Designing a minibinder against aminoalkylphosphonic acid N-acetyltransferase

The target is aminoalkylphosphonic acid N-acetyltransferase from Eubacteriales: MLRLCEPTDGLNIWQINCEDLGYEVPLDLCESQLKKVLKNPEHCIFVYECDGQVVGYIHAQRYDVTYANPLVNVLGLAVKKAYRRNGIGGLLLLMVEDWAREIGAEGIRLNSGARRTAAHAFYEAWGYTCRKEQRNYFKSLID

The starting design is a 77-residue minibinder: SEEDEEGEEEEEADSEDFYDLVFQLMFETVEAYIREREFEAAQALLRTLRRRRDRMNEDDRQELQALDDQLREARRQ

Predicted structure:
């Protein structure tokens, strides 16, 4: 069943983040961040529920810059391995596209890791075009 | 090399097979919503499907119409 994410989905989201996306963080960090994100109207999370559990989700946000009309950025899209190739990822992506239209965005942009060739094929199959490559820079501000 | 910290992806498939799979999943989901009398959710998903009619074959378009009819009938009861 397709629905909006709820704060009580934190355990399932955390499991997907750990097991399918490779982000090993504490559960209470995931739950805290989820509650914050769900209260922010600039963010949107759709989930697909199957067999009483969340088996996939997509997380998107408004993307406003001073040199383009409004867009939506996809922050994450994941489907549990056992549930892949059933159309769930595509369904979740369509829901974000419709949400983007509803809020007046002119398009969707996202980053996908250079090695994620299956993800690249997926987005291209859904009409996305690779427009550029970027470097990801990080600096810690914690001493 | 960099690691992508955004999004896990679907497995690859050719584009027509992928759309057919998604439409089939959406049709099943609408049917479930109607059975559970979640009519606003059914209607919202049908709107999503209608926006993609140009990606549908004739059988999918007939199924979409049948689901529209099924929703209207269920609301009368």
């Amino acid at each position: 069943m397709l629905r909006l994410c709820e704060p009580t989905d934190g355990l399932n989201i955390w499991q997907i983040n750990c097991e399918d996306l490779g982000y090993e963080v504490p559960l209470d960090l995931c739950e805290s961040q989820l509650k914050k994100v769900l209260k922010n109207p600039e963010h949107c999370i759709f989930v697909y529920e199957c067999d009483g559990q969340v088996v996939g989700y997509i997380h998107a946000q408004r993307y406003d810059v001073t040199y383009a009309n409004p867009l939506v950025n996809v922050l994450g899209l994941a489907v549990k391995k056992a549930y892949r190739r059933n159309g769930i990822g595509g369904l979740l992506l369509l829901m974000v596209e419709d949400w983007a239209r509803e809020i007046g965005a002119e398009g969707i942009r996202l980053n996908s890791g250079a090695r994620r060739t299956a993800a690249h094929a997926f987005y291209e199959a859904w009409g996305y075009t690779c427009r550029k490559e970027q470097r990801n820079y990080f600096k810690s501000l914690i001493d | 090399s960099e690691e992508d910290e955004e999004g896990e992806e679907e497995e690859e498939a050719d584009s027509e097979d992928f759309y057919d799979l998604v439409f089939q999943l959406m049709f099943e989901t609408v049917e479930a919503y109607i059975r559970e009398r979640e009519f606003e959710a059914a209607q919202a998903l049908l709107r999503t499907l209608r926006r993609r009619r140009d990606r549908m074959n004739e059988d999918d378009r007939q199924e979409l119409q049948a689901l529209d009819d099924q929703l209207r009938e269920a609301r009368r009861q």

All structures and effects described here come from comparing computer predictions, not from measurements.

The first variant makes two loop substitutions and one in the binder's first helix, Glu2Tyr/Glu8Ser/Leu25Phe, and predicted affinity falls. Neither design is placed reliably on the target, so contacts cannot explain the drop. The starting design remains the template, the best design so far.

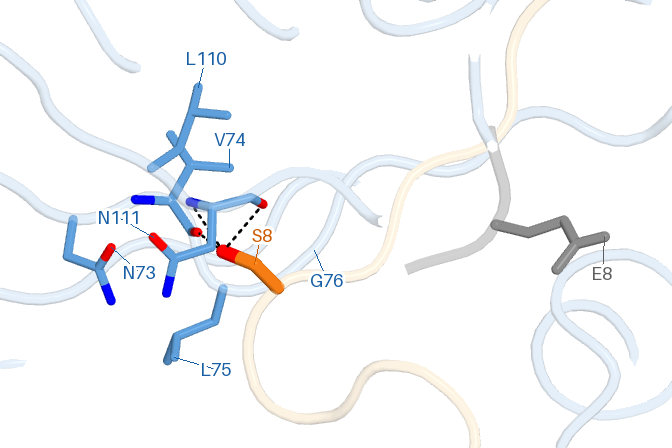
Glu8Ser near target Val74, Leu75 and Asn111, with the old binder laid onto the new pose, the old side chain gray, the new one orange and target residues blue. These views use one predicted model apiece and draw its polar contacts as dashes; a bond that most other predictions lack is treated as absent in the text.

Thr29Phe, in the first helix, also gives weaker predicted binding. A large ring replaces a small polar side chain, but the binding mode is still too uncertain to say what it meets.

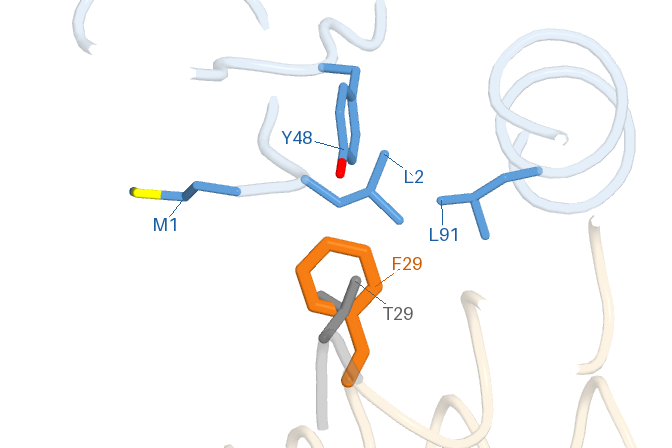
Thr29Phe beside target Met1, Leu2, Tyr48 and Leu91.

With Glu10Arg, a charge reversal in the loop, predicted affinity stays about level. Arg10 hydrogen-bonds to target Arg116 through its own backbone, a contact that does not call for an arginine side chain.

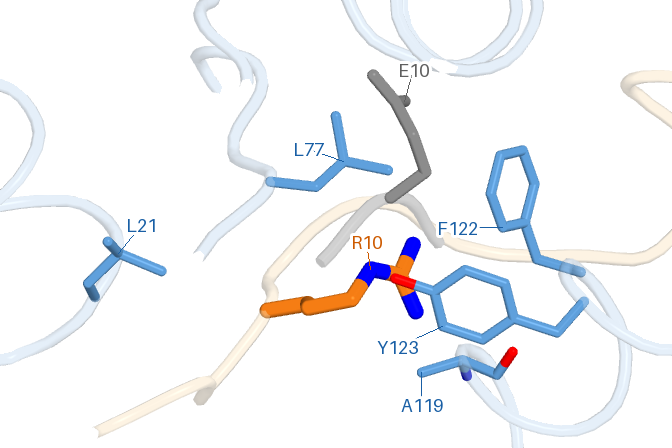
Glu10Arg near target Leu77, Phe122 and Tyr123, with the old binder laid onto the new pose.

Asp4Glu/Leu25Phe/Arg51Ile alters the loop and both helices, and lowers predicted affinity. There is no dependable interface to inspect, and although Leu25Phe has now appeared in two setbacks, neither isolates it.

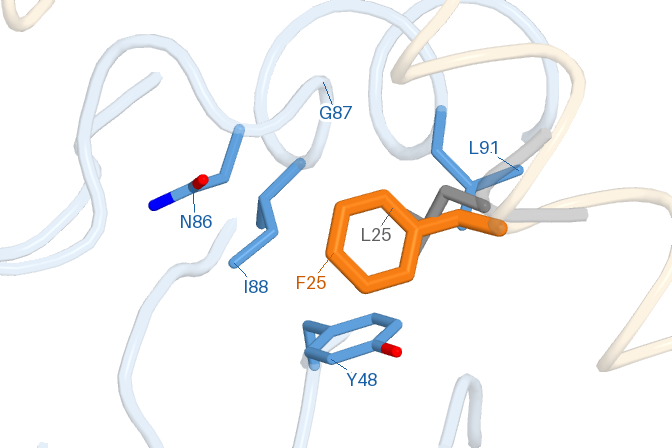
Leu25Phe among target Tyr48, Gly87, Ile88 and Leu91.

Glu5Pro leaves predicted binding much as it was. Proline restricts the loop's backbone, yet the binder still finds no well-defined position on the target.

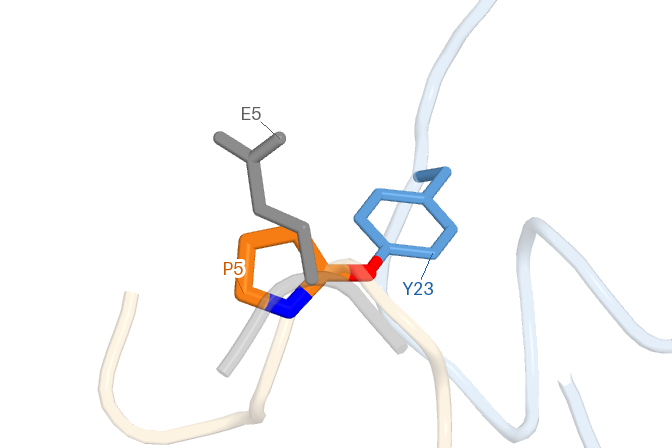
Glu5Pro near target Tyr23.

Thr29Ser raises predicted affinity and becomes the new template. The binder now has a credible pose, in which Ser29 hydrogen-bonds from the first helix to the backbone of target Leu2. Serine keeps threonine's hydroxyl but lacks its methyl branch. Since phenylalanine also fares poorly here, a reasonable inference is that the helix needs a small side chain to approach this target strand.

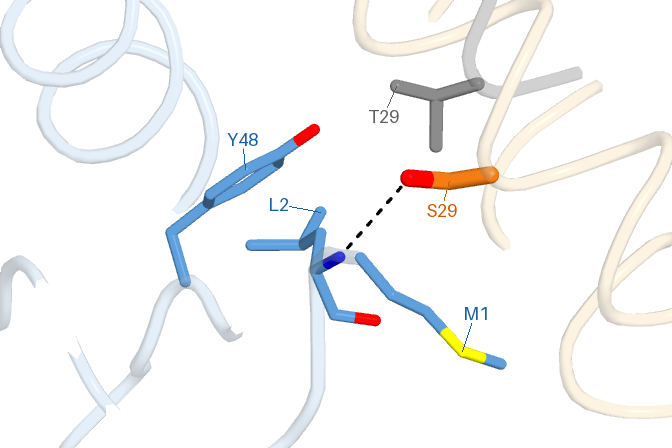
Thr29Ser beside target Met1, Leu2 and Tyr48.

Back in the loop, Glu8Thr has little effect on predicted affinity. Glu8 only grazes target Leu21, Leu77 and Arg116, whereas Thr8 forms a backbone-to-backbone hydrogen bond with Leu77, rests against Arg84 and hydrogen-bonds to Arg116. Binder Asp4 also gains a salt bridge to target Arg116, while binder Glu5 moves from target Asn111 to Tyr23. The cost of ordering a flexible loop may offset the added contacts, and the template stays.

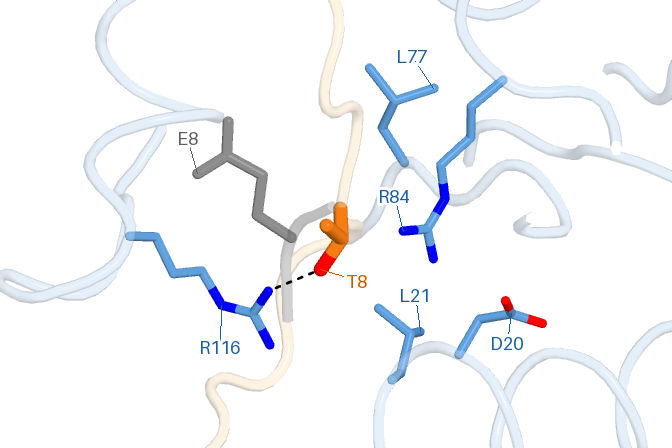
Glu8Thr near target Leu77, Arg84 and Arg116, with the old binder laid onto the new pose.

Predicted binding is similarly unmoved by Glu9Ala/Glu11Ala/Glu12Lys. Ala9 settles against target Leu77 and Tyr123, where glutamate made only glancing contacts. Ala11, however, gives up hydrogen bonds to the backbone of target Gly87 and Gly89, along with packing against Gly87 and Phe122, and Lys12 finds no lasting partner. Gains and losses may cancel, or these loop contacts may be worth little.

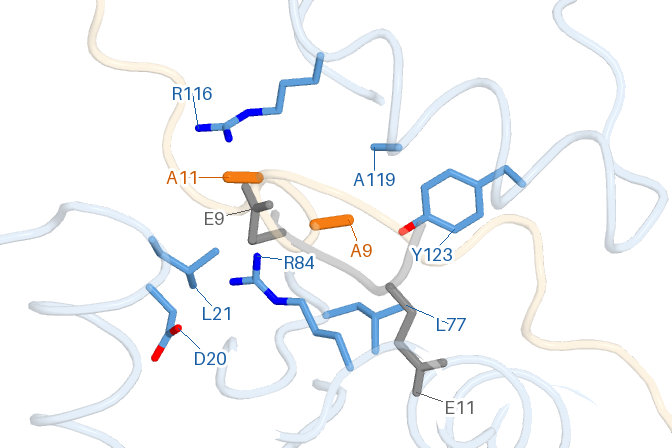
Glu9Ala/Glu11Ala near target Leu77, Arg84, Arg116 and Tyr123.

Tyr33His makes predicted binding stronger and joins Ser29 in the template. Both rings, one helical turn beyond Ser29, lie against target Met1 and hydrogen-bond to the backbone of Leu2. The difference appears at Ser29, which now also packs against those two target residues. The smaller ring plausibly lets the helix sit closer, outweighing the loss of binder Glu5's contact with target Asn111 and binder Arg52's salt bridge to target Glu97.

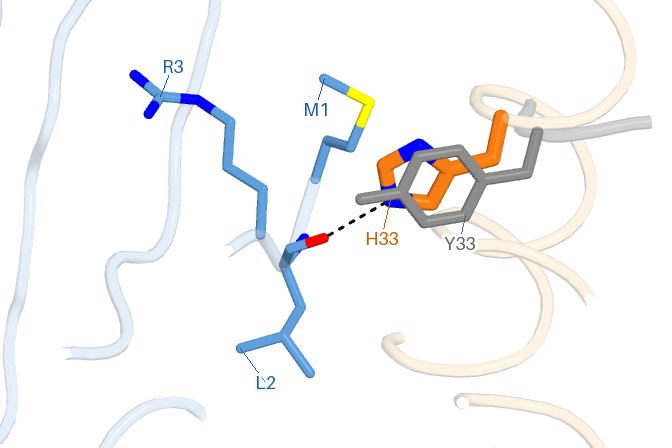
Tyr33His beside target Met1, Leu2 and Arg3.

Ser29Thr restores the original residue, and predicted affinity falls sharply. Serine's packing and hydrogen bond at target Met1 and Leu2 give way to a complex that can no longer be modelled with confidence. Even with His33 present, there seems to be no room for one extra methyl group, so serine stays.

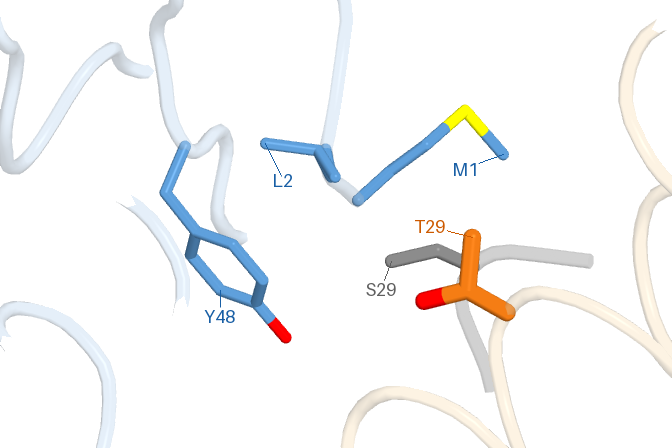
Ser29Thr beside target Met1, Leu2 and Tyr48.

Glu2Asp, near the binder's N-terminus, makes no real difference to predicted binding. Neither acid holds a steady contact. The pose shifts, with binder Glu8 trading its salt bridge to target Arg84 for hydrogen bonds to Arg116 and Tyr123, and binder Glu9 moving against Arg84. The loop appears to have several arrangements of similar worth.

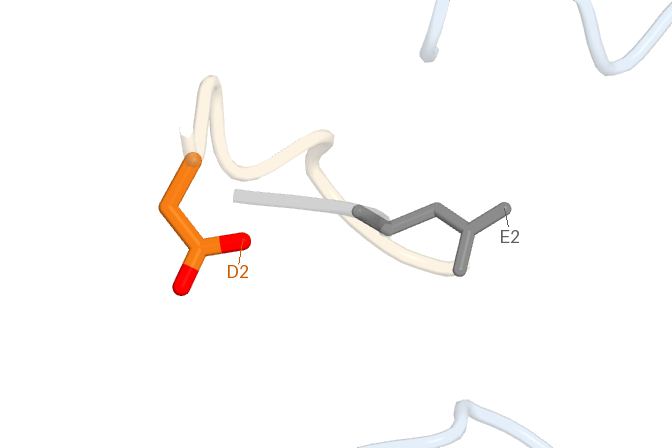
Glu2Asp, with the old binder laid onto the new pose and no target residue close enough to draw.

With Leu25Tyr in the first helix, predicted binding is far weaker. Leucine nestles among target Tyr48, Gly87, Ile88 and Leu91, while the tyrosine variant loses any reliable placement. This largely nonpolar site probably cannot take a long, rigid ring, a reading consistent with both earlier variants containing Leu25Phe. The template keeps leucine.

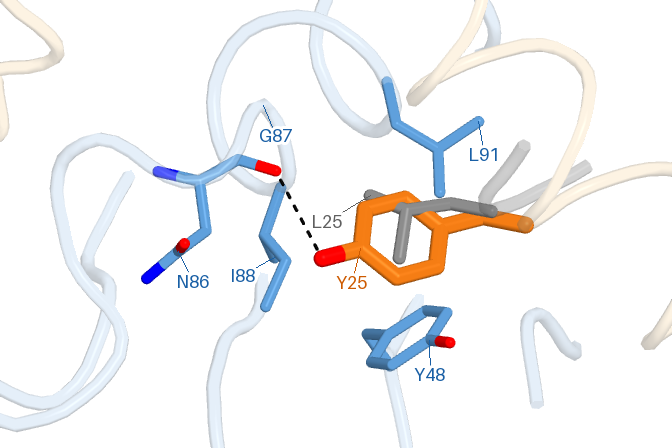
Leu25Tyr among target Tyr48, Gly87, Ile88 and Leu91.

Glu8Gly/Glu11Ala/Tyr19Trp leaves predicted affinity about the same. Gly8 exchanges the salt bridge to target Arg84 for backbone pairing with Leu77. Where Glu11 leaned on target Arg85, Ala11 bonds to it through the binder backbone and touches target Ala121. In the first helix, Trp19 keeps tyrosine's contact with target Trp126 and reaches Leu94, but binder Val22 loses target Gly90. Together these trades bring no clear benefit, and none is kept.

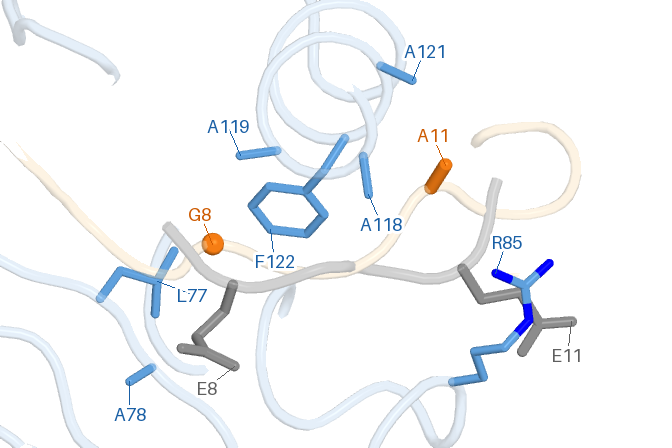
Glu8Gly/Glu11Ala near target Leu77, Arg85, Ala121 and Phe122.

Predicted affinity rises with Phe18Arg, which is carried forward. Phenylalanine, early in the first helix, lies against target Gly90 and Trp126. Arginine keeps the Trp126 contact, packs against target Ala125 and hydrogen-bonds to its backbone. The gain likely reflects arginine's dual character: its long side chain can cover an aromatic surface while its tip donates a hydrogen bond, which phenylalanine's ring cannot do.

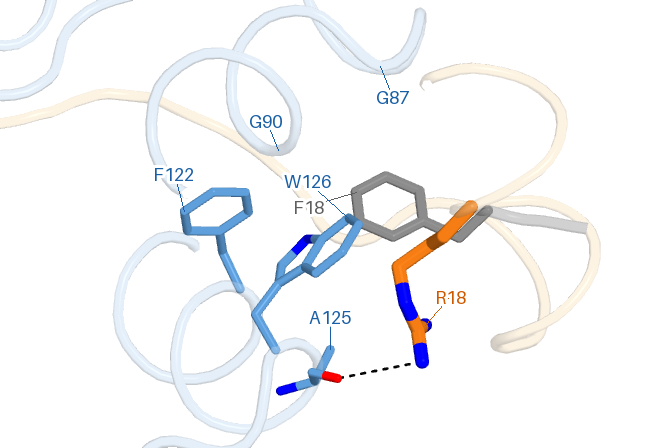
Phe18Arg beside target Gly90, Ala125 and Trp126.

Glu10Asp is roughly neutral for predicted binding. The shorter acid only brushes target Arg84, Arg85 and Ala118, where glutamate rested on Arg85, and neighboring binder Glu11 picks up target Phe122. Again the loop rearranges without improving on the template.

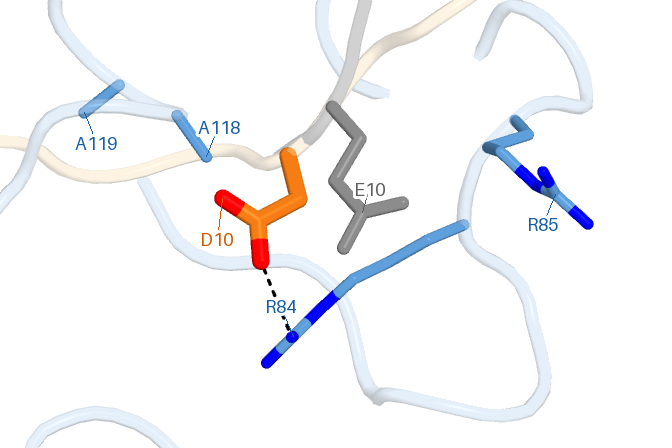
Glu10Asp near target Arg84, Arg85 and Ala118.

After Gly7Leu, predicted affinity holds steady. Glycine barely reaches the target, while leucine both packs against target Leu77 and pairs with its backbone. Binder Glu9 gains target Ala118, but binder Val22 loses target Gly87, so a closer loop may come at some cost to the helix. Glycine is retained.

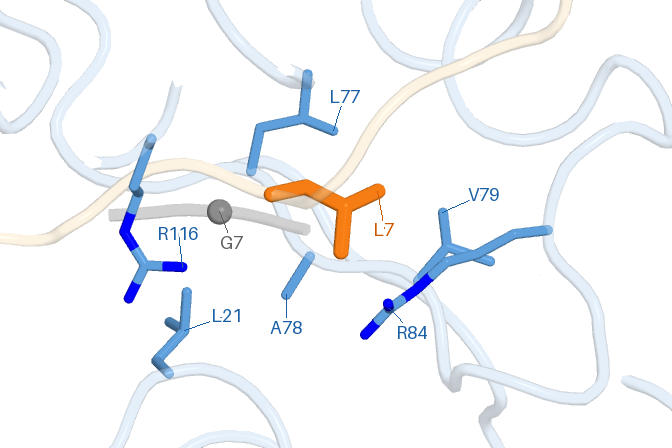
Gly7Leu near target Leu21, Leu77 and Arg116.

Glu3Asp/Ala44Leu/Leu45Ile gives stronger predicted binding and becomes the template. In the second helix, Ala44 had no stable contact, but Leu44 reaches a hydrophobic patch formed by target Leu4, Phe46 and Met95. Ile45 keeps leucine's contact with target Leu2 and lets go of Met95, while Asp3 in the loop, like Glu3, scarcely meets the target. Elsewhere, binder Arg47 takes over from Arg52 in a salt bridge to target Asp98, and Arg52 no longer sits near the like charge of target Arg101. Binder Gly7 and Glu9 also gain contacts with target Leu77 and Arg84, respectively. Covering the hydrophobic patch is an appealing explanation, but the three substitutions are only tested together.

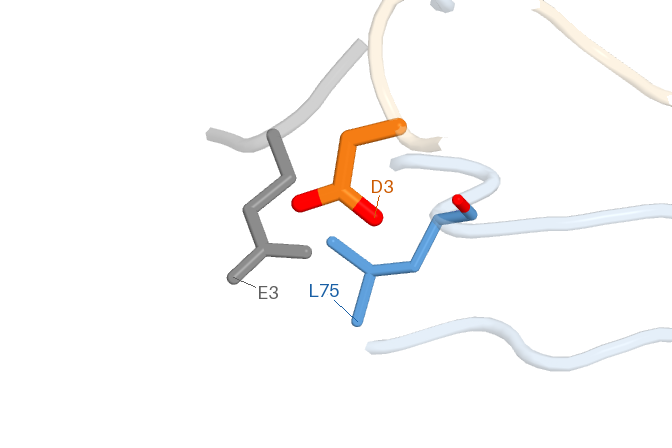
Glu3Asp near target Leu75.

The best design overall carries Glu3Asp/Phe18Arg/Thr29Ser/Tyr33His/Ala44Leu/Leu45Ile, with a confidently modelled interface and far stronger predicted binding than the start: SEDDEEGEEEEEADSEDRYDLVFQLMFESVEAHIREREFEAAQLILRTLRRRRDRMNEDDRQELQALDDQLREARRQ

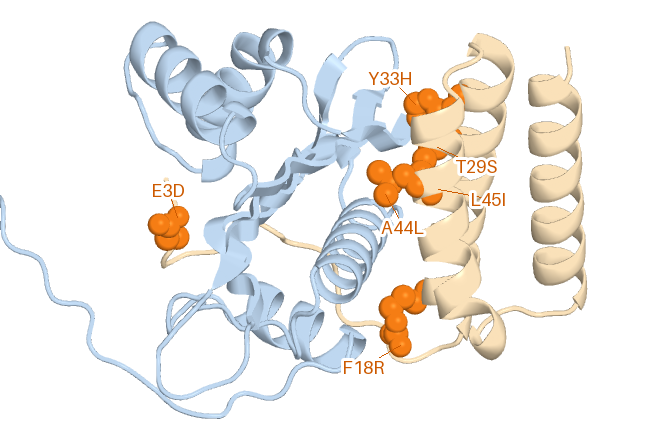
The whole final complex, with the target pale blue, the binder pale orange and side chains that differ from the start as orange spheres.

The predictions favor a binder whose first helix fits closely against the target. That means a small serine at position 29 and a compact histidine at 33, both hydrogen-bonding to the backbone of target Leu2. It also means leucine at 25 for the site around target Tyr48, Ile88 and Leu91, and arginine at 18 to combine packing on target Trp126 with a hydrogen bond to Ala125. On the second helix, the favored design has aliphatic side chains at 44 and 45 against target Leu2, Leu4, Phe46 and Met95, and arginines at 47, 51 and 52 facing target Glu97, Asp98 and Glu102, although their individual contributions are untested.

The predictions argue against threonine or phenylalanine at binder position 29, and against tyrosine, and possibly phenylalanine, at 25. They also give little reason to chase extra contacts in the acidic N-terminal loop, since every variant confined to it leaves predicted affinity about where it was.